User: The target is a DUF2383 domain-containing protein from Pseudomonadaceae.

Target sequence: MPTLDKTITQLNHLLLACEDGQLAYRRFAADAEASDLQQLFDTWAAEHALVIDLTQAQIATYGGRPSDHPSLQGVLREGWYSLKALVAPVHDDARLHAALEVEQQVRRCFEALFDEPLSPEFRQQLSEPHKRALERDTQIRALLENPVQRDSSSSG

Starting minibinder sequence: GRERERRRLERRERRLVDRLRELNEELAEAGDDDDERERVLRRQFRVLRELRRVSRRLVELDGDEDAERSLEILDRMEDATNELMRRIEERRRR

Reply: All structures here are computer models, and the effects on binding are predicted from them rather than measured.

User: What does R to Y at position 37 of the binder do?

Reply: It is predicted to weaken binding. R37, on the binder's second helix, only grazes the target's L86. With tyrosine there, the binder cannot be placed reliably on the target, so contacts offer no explanation. The starting design remains the parent, the best design so far and the basis for the next variant.

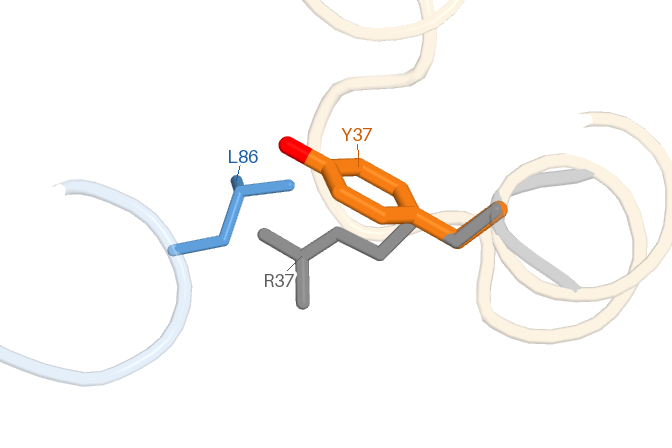
R to Y at position 37, overlaid on the parent's pose near target L86, with the old side chain gray, the new one orange and target residues blue. Each close-up shows one of several predicted models, with close polar atoms joined by dashes; some don't hold up in repeat predictions, and the text doesn't count them.

User: What about R to E at position 21?

Reply: This variant is predicted to bind more weakly. R21, on the first helix, rests against the target's P70 and V75, while glutamate keeps only V75. The shorter reach may be responsible, though the reversed charge could matter too. R21 stays.

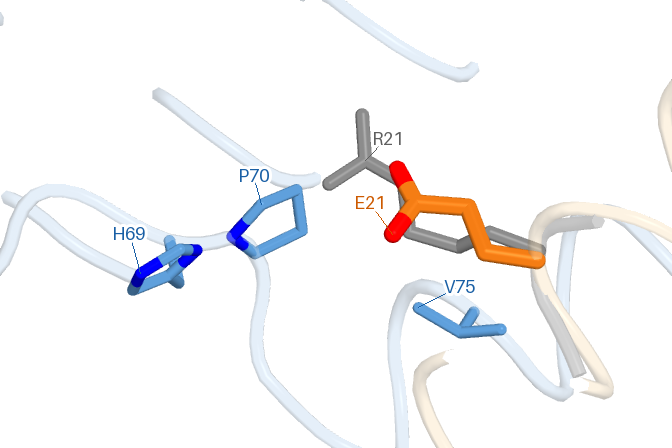
R to E at position 21, with target H69, P70 and V75.

User: And V to T at position 17?

Reply: That mutation is predicted to strengthen binding. Threonine resembles valine in shape but replaces a methyl with a hydroxyl, and at this first-helix site both lie against the target's L72 and V75. Farther away, the binder's E83 gains a contact with target V87. The unchanged local contacts don't explain the gain, but T17 is carried forward.

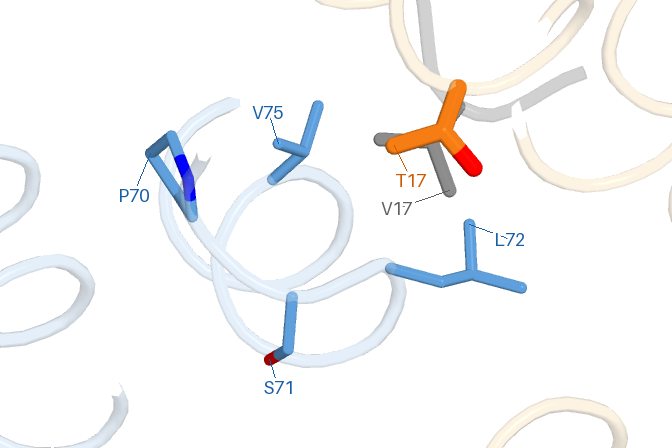
V to T at position 17, beside target P70, S71, L72 and V75.

User: How does E to Q at position 13 fare?

Reply: It is predicted to diminish binding. E13, on the first helix, leans on the target's L72, whereas glutamine finds no lasting partner. The binder shifts, and its L20, L27 and I73 lose touch with target L76, L83 and Q73, respectively. Since glutamate and glutamine are similar in size, the charge may help set the pose. The parent keeps E13.

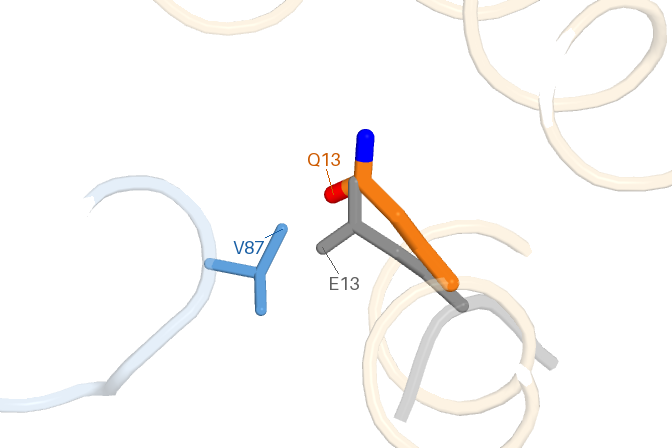
E to Q at position 13, with the parent overlaid on the variant's pose and target V87 drawn.

User: Suppose R to Y at position 14 comes together with A to T at position 80?

Reply: Together they are predicted to boost binding. In the parent, R14 forms a salt bridge with the target's D68. Tyrosine instead hydrogen-bonds to target D68 and H69 and lies against that histidine. On the third helix, A80 touches target L83; threonine keeps this contact, reaches target K84 and hydrogen-bonds to target W80. This variant alone cannot divide the credit, and both mutations enter the parent.

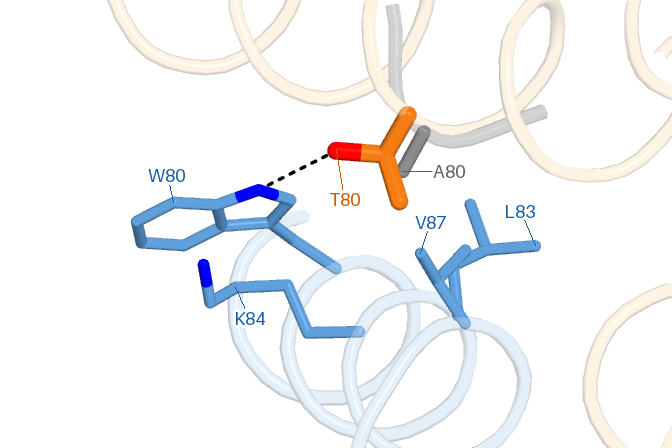
A to T at position 80, among target W80, L83, K84 and V87.

User: What happens with L to M at position 48?

Reply: The variant is predicted to bind more tightly. L48, on the second helix, only brushes the target's L76, and methionine makes no consistent target contact, so the interface doesn't account for the result. The more flexible side chain might settle better among the binder's own helices. M48 joins the parent.

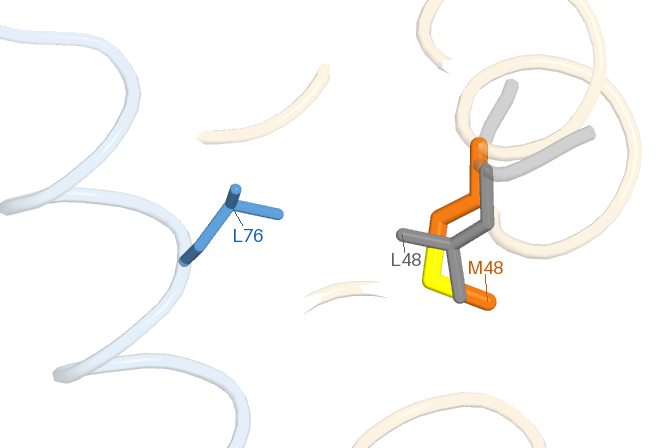
L to M at position 48, shown with target L76.

User: And R to F at position 21?

Reply: It is predicted to weaken binding greatly. Arginine contacts the target's V75 in this parent. Phenylalanine keeps that and adds target L23, while the binder's T80 gains packing against target W80. These additions don't explain the loss. Since glutamate also fares worse here, the position may favor a long, positively charged side chain, and R21 is retained.

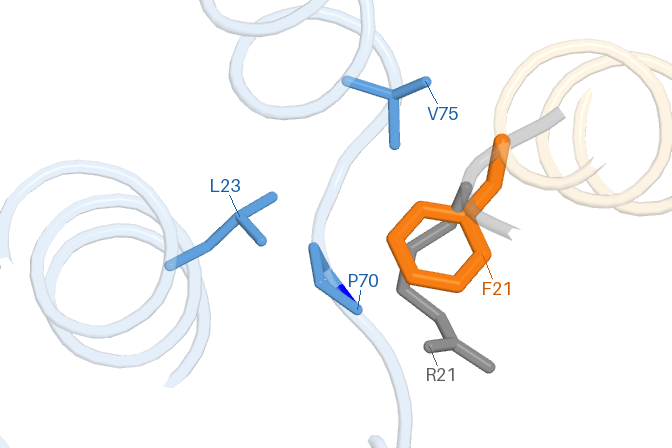
R to F at position 21, with target L23, P70 and V75.

User: What does S to E at position 55 do?

Reply: Predicted binding is about the same. Serine, on the second helix, scarcely reaches the target's L72, while the longer glutamate rests against it. Meanwhile, binder S70 loses target L72 and binder I73 loses target Q73, so the changes may cancel. The parent stays as it is.

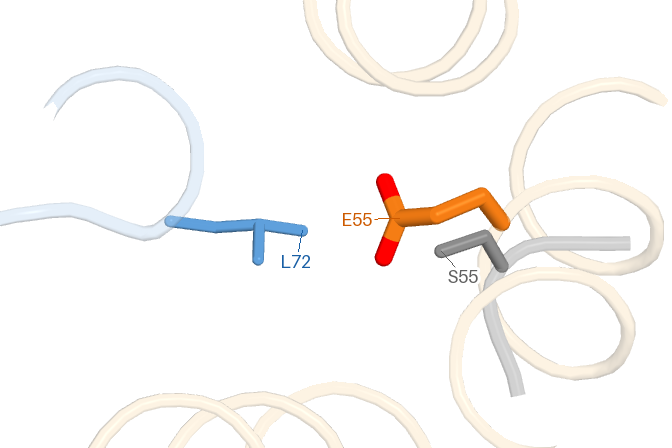
S to E at position 55, next to target L72.

User: How about E to F at position 25?

Reply: This mutation is predicted to diminish binding. Both side chains make only glancing contact with the target's R27, so the contacts say little. Removing a negative charge near that arginine, or exposing an oily ring to water, could be the cost. E25 stays.

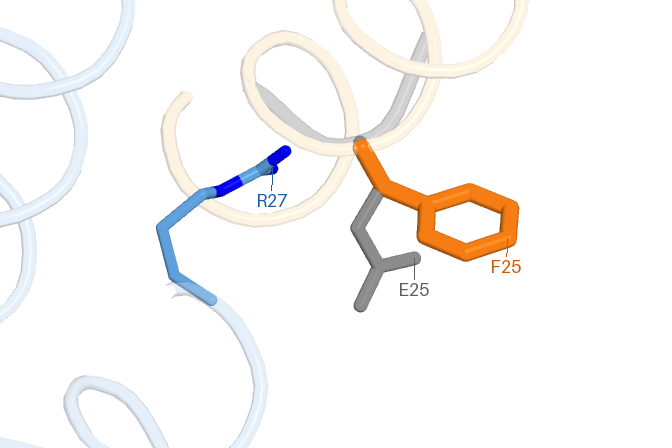
E to F at position 25, near target R27.

User: What if N to Q at position 24 is paired with R to Q at position 87?

Reply: The pair is predicted to weaken binding. Binder N24 hydrogen-bonds to the target's E78 and to the backbone of its V75. The longer glutamine keeps the backbone bond and touches target G79, but gives up E78. At binder position 87, both residues contact target V87 and bond to its backbone.

Elsewhere, binder D66 gains a hydrogen bond to target Q73, and binder R69 comes up against the like-charged target R108. The binder's Y14 loses its bond to target D68, and its L20 and L27 part from target L76 and L83. Neither mutation can be blamed alone, and neither is kept.

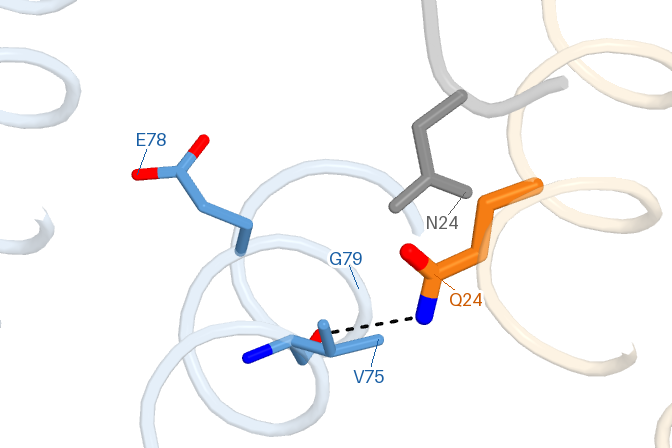
N to Q at position 24, with target V75, E78 and G79.

User: And E to F at position 83?

Reply: This variant is predicted to bind more weakly. Either side chain reaches from the third helix to the target's V87. With phenylalanine, however, binder T80 loses its hydrogen bond to target W80, and binder L27 and S70 lose target L83 and L72. The bulky ring may disturb the wider fit, and E83 remains.

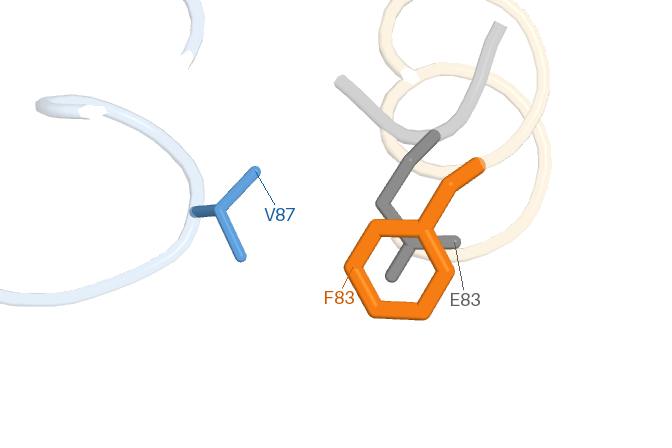
E to F at position 83, beside target V87.

User: What comes of S to V at position 70?

Reply: It is predicted to diminish binding sharply. The small serine, on the third helix, sits against the target's L72. Valine touches target L76 as well, but the binder moves, separating its T17 from target H69 and its L27 from target L83. There may be too little room for a branched side chain. The parent keeps S70.

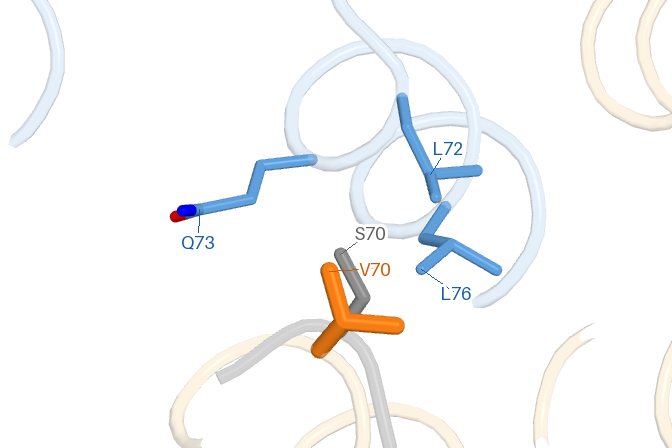
S to V at position 70, with target L72, Q73 and L76.

User: What about T to W at position 17 along with T to I at position 80?

Reply: The variant is predicted to bind far more weakly. In the parent, T17 nestles among the target's H69, L72 and V75, while T80 bonds to target W80 and touches target L83 and K84. No trustworthy arrangement emerges for the variant. Tryptophan may be too large, and isoleucine lacks the hydrogen-bonding hydroxyl, but their effects cannot be separated. Both threonines stay.

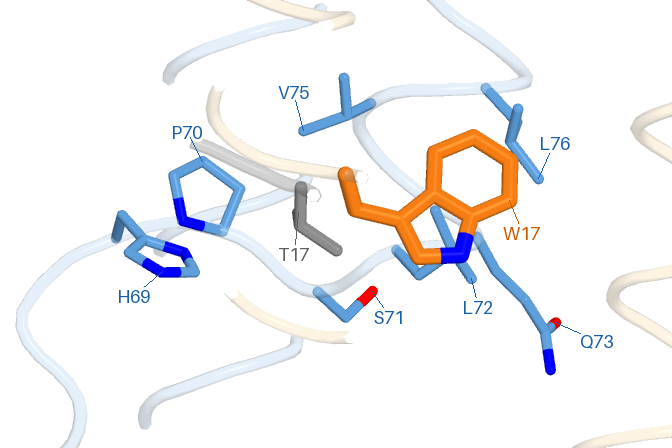
T to W at position 17, overlaid on the parent's pose, with target residues including H69, L72 and V75.

User: How does Y to S at position 14 turn out?

Reply: It is predicted to weaken binding. Y14 hydrogen-bonds to the target's D68 and meets target H69 through both packing and a backbone hydrogen bond. Serine only skims H69, and binder T17 loses that histidine too. Serine has a hydroxyl but apparently lacks the reach and surface of the ring, so Y14 is kept.

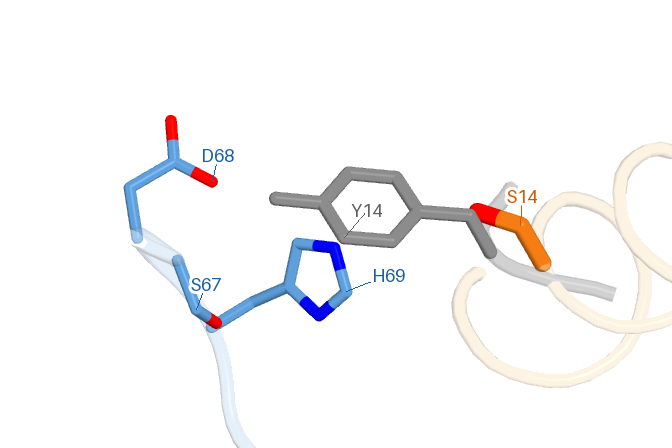
Y to S at position 14, with target S67, D68 and H69.

User: And E to H at position 13 combined with R to E at position 21?

Reply: That combination is predicted to weaken binding severely. In the parent, E13 and R21 touch the target's L72 and V75. The variant sits differently, with H13 against target V87, and E21 against target W80 and salt-bridged to target K84. The binder's Y14 loses its bond to target D68, and both Y14 and T17 stop packing against target H69. The new salt bridge seems poor compensation, and the parent is unchanged.

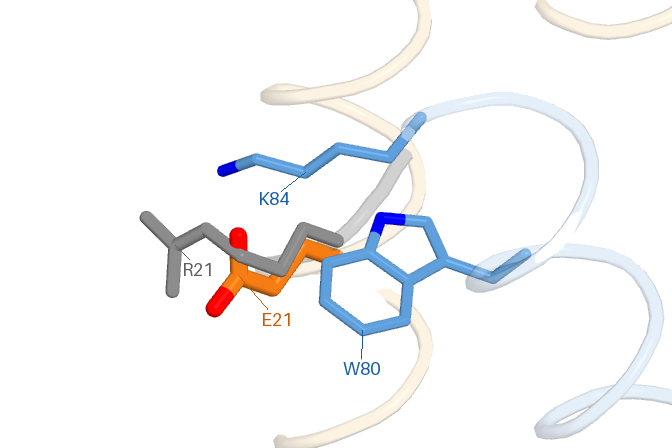
R to E at position 21, with the parent overlaid on the variant's pose and target W80 and K84 drawn.

User: What does I to E at position 73 do?

Reply: It is predicted to leave binding essentially unchanged. I73, on the third helix, lies across the target's Q73, L76 and R77. Glutamate keeps L76, drops Q73 and forms a salt bridge with R77, while binder M77 loses target W80. The charge pairing plausibly offsets the lost packing. I73 stays.

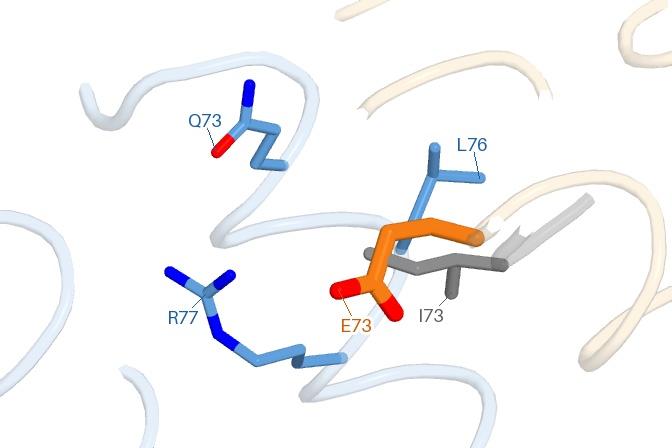
I to E at position 73, with target Q73, L76 and R77.

User: What about Y to R at position 14?

Reply: Restoring the starting arginine is predicted to diminish binding. It still touches and hydrogen-bonds to the target's H69, but lacks tyrosine's bond to target D68, and binder T17 loses H69. Because binder T80 is present on both sides of this comparison, tyrosine appears to contribute in its own right. Y14 remains.

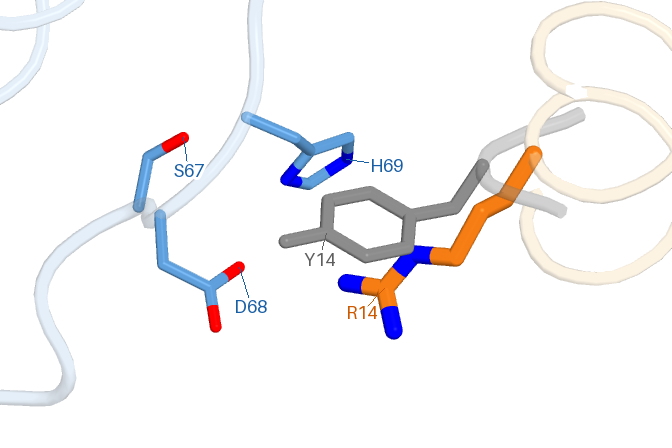
Y to R at position 14, beside target S67, D68 and H69.

User: And N to D at position 24 with E to D at position 83?

Reply: This variant is predicted to bind much more weakly. Binder D24 bonds to the target's S82 in place of its E78 and V75 backbone, and the shortened binder D83 hardly reaches target V87. The pose changes, with the binder's Y14, T17 and L20 losing target D68, H69 and L76, respectively. Charged aspartate cannot donate hydrogen bonds as asparagine's amide does and may repel target E78, though neither mutation is tested alone. Both are left out.

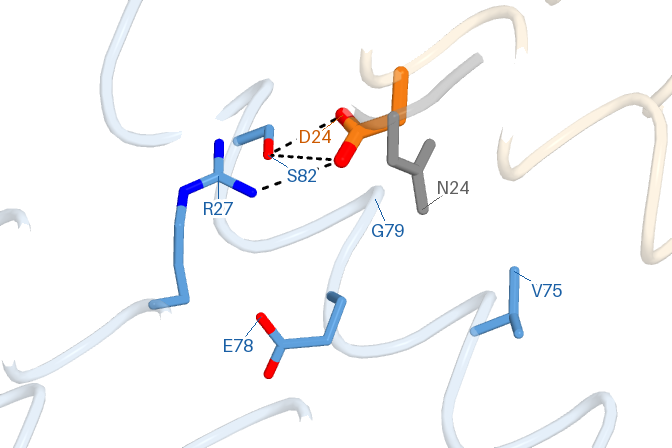
N to D at position 24, with target R27, V75, E78, G79 and S82.

User: Which design is best overall?

Reply: It combines V to T at position 17, R to Y at position 14, A to T at position 80 and L to M at position 48. It is predicted to bind far more tightly than the starting design, and its interface is modelled with confidence.

Final sequence: GRERERRRLERREYRLTDRLRELNEELAEAGDDDDERERVLRRQFRVMRELRRVSRRLVELDGDEDAERSLEILDRMEDTTNELMRRIEERRRR

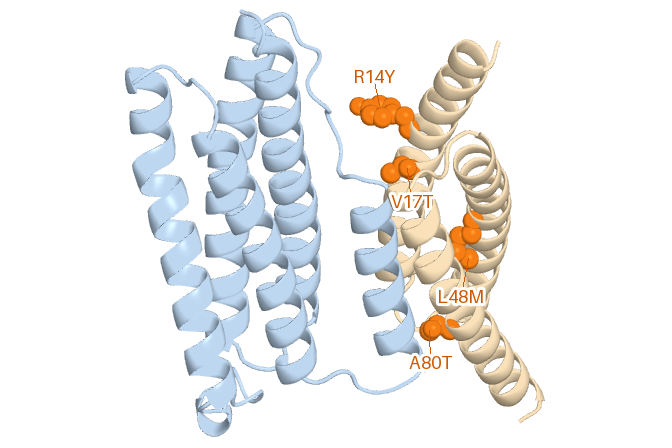
The whole final complex, with the target pale blue, the binder pale orange and side chains that differ from the start as orange spheres.

User: What does this target want from a binder?

Reply: The predictions favor covering the target's hydrophobic helical surface, formed by L72, V75, L76, W80, L83, L86 and V87. The binder does this mainly with its first and third helices, using the nonpolar L20, L27, I73, L74, M77 and L84, helped by L51 on the second.

Around that surface, they favor polar side chains of suitable length: tyrosine at binder position 14 for the target's D68 and H69 loop, a compact threonine at 17, and glutamate at 13, 25 and 83, with arginine at 21. Binder N24 and T80 supply hydrogen bonds, though their evidence comes only from paired mutations. Methionine is favored at 48 without steady target contact, and positions 55 and 73 tolerate glutamate.

The predictions argue against valine in place of the small S70, phenylalanine at binder positions 21, 25 or 83, and probably great bulk at 17. An extra local contact is no assurance of tighter predicted binding, and every variant seen to shift the pose fares worse.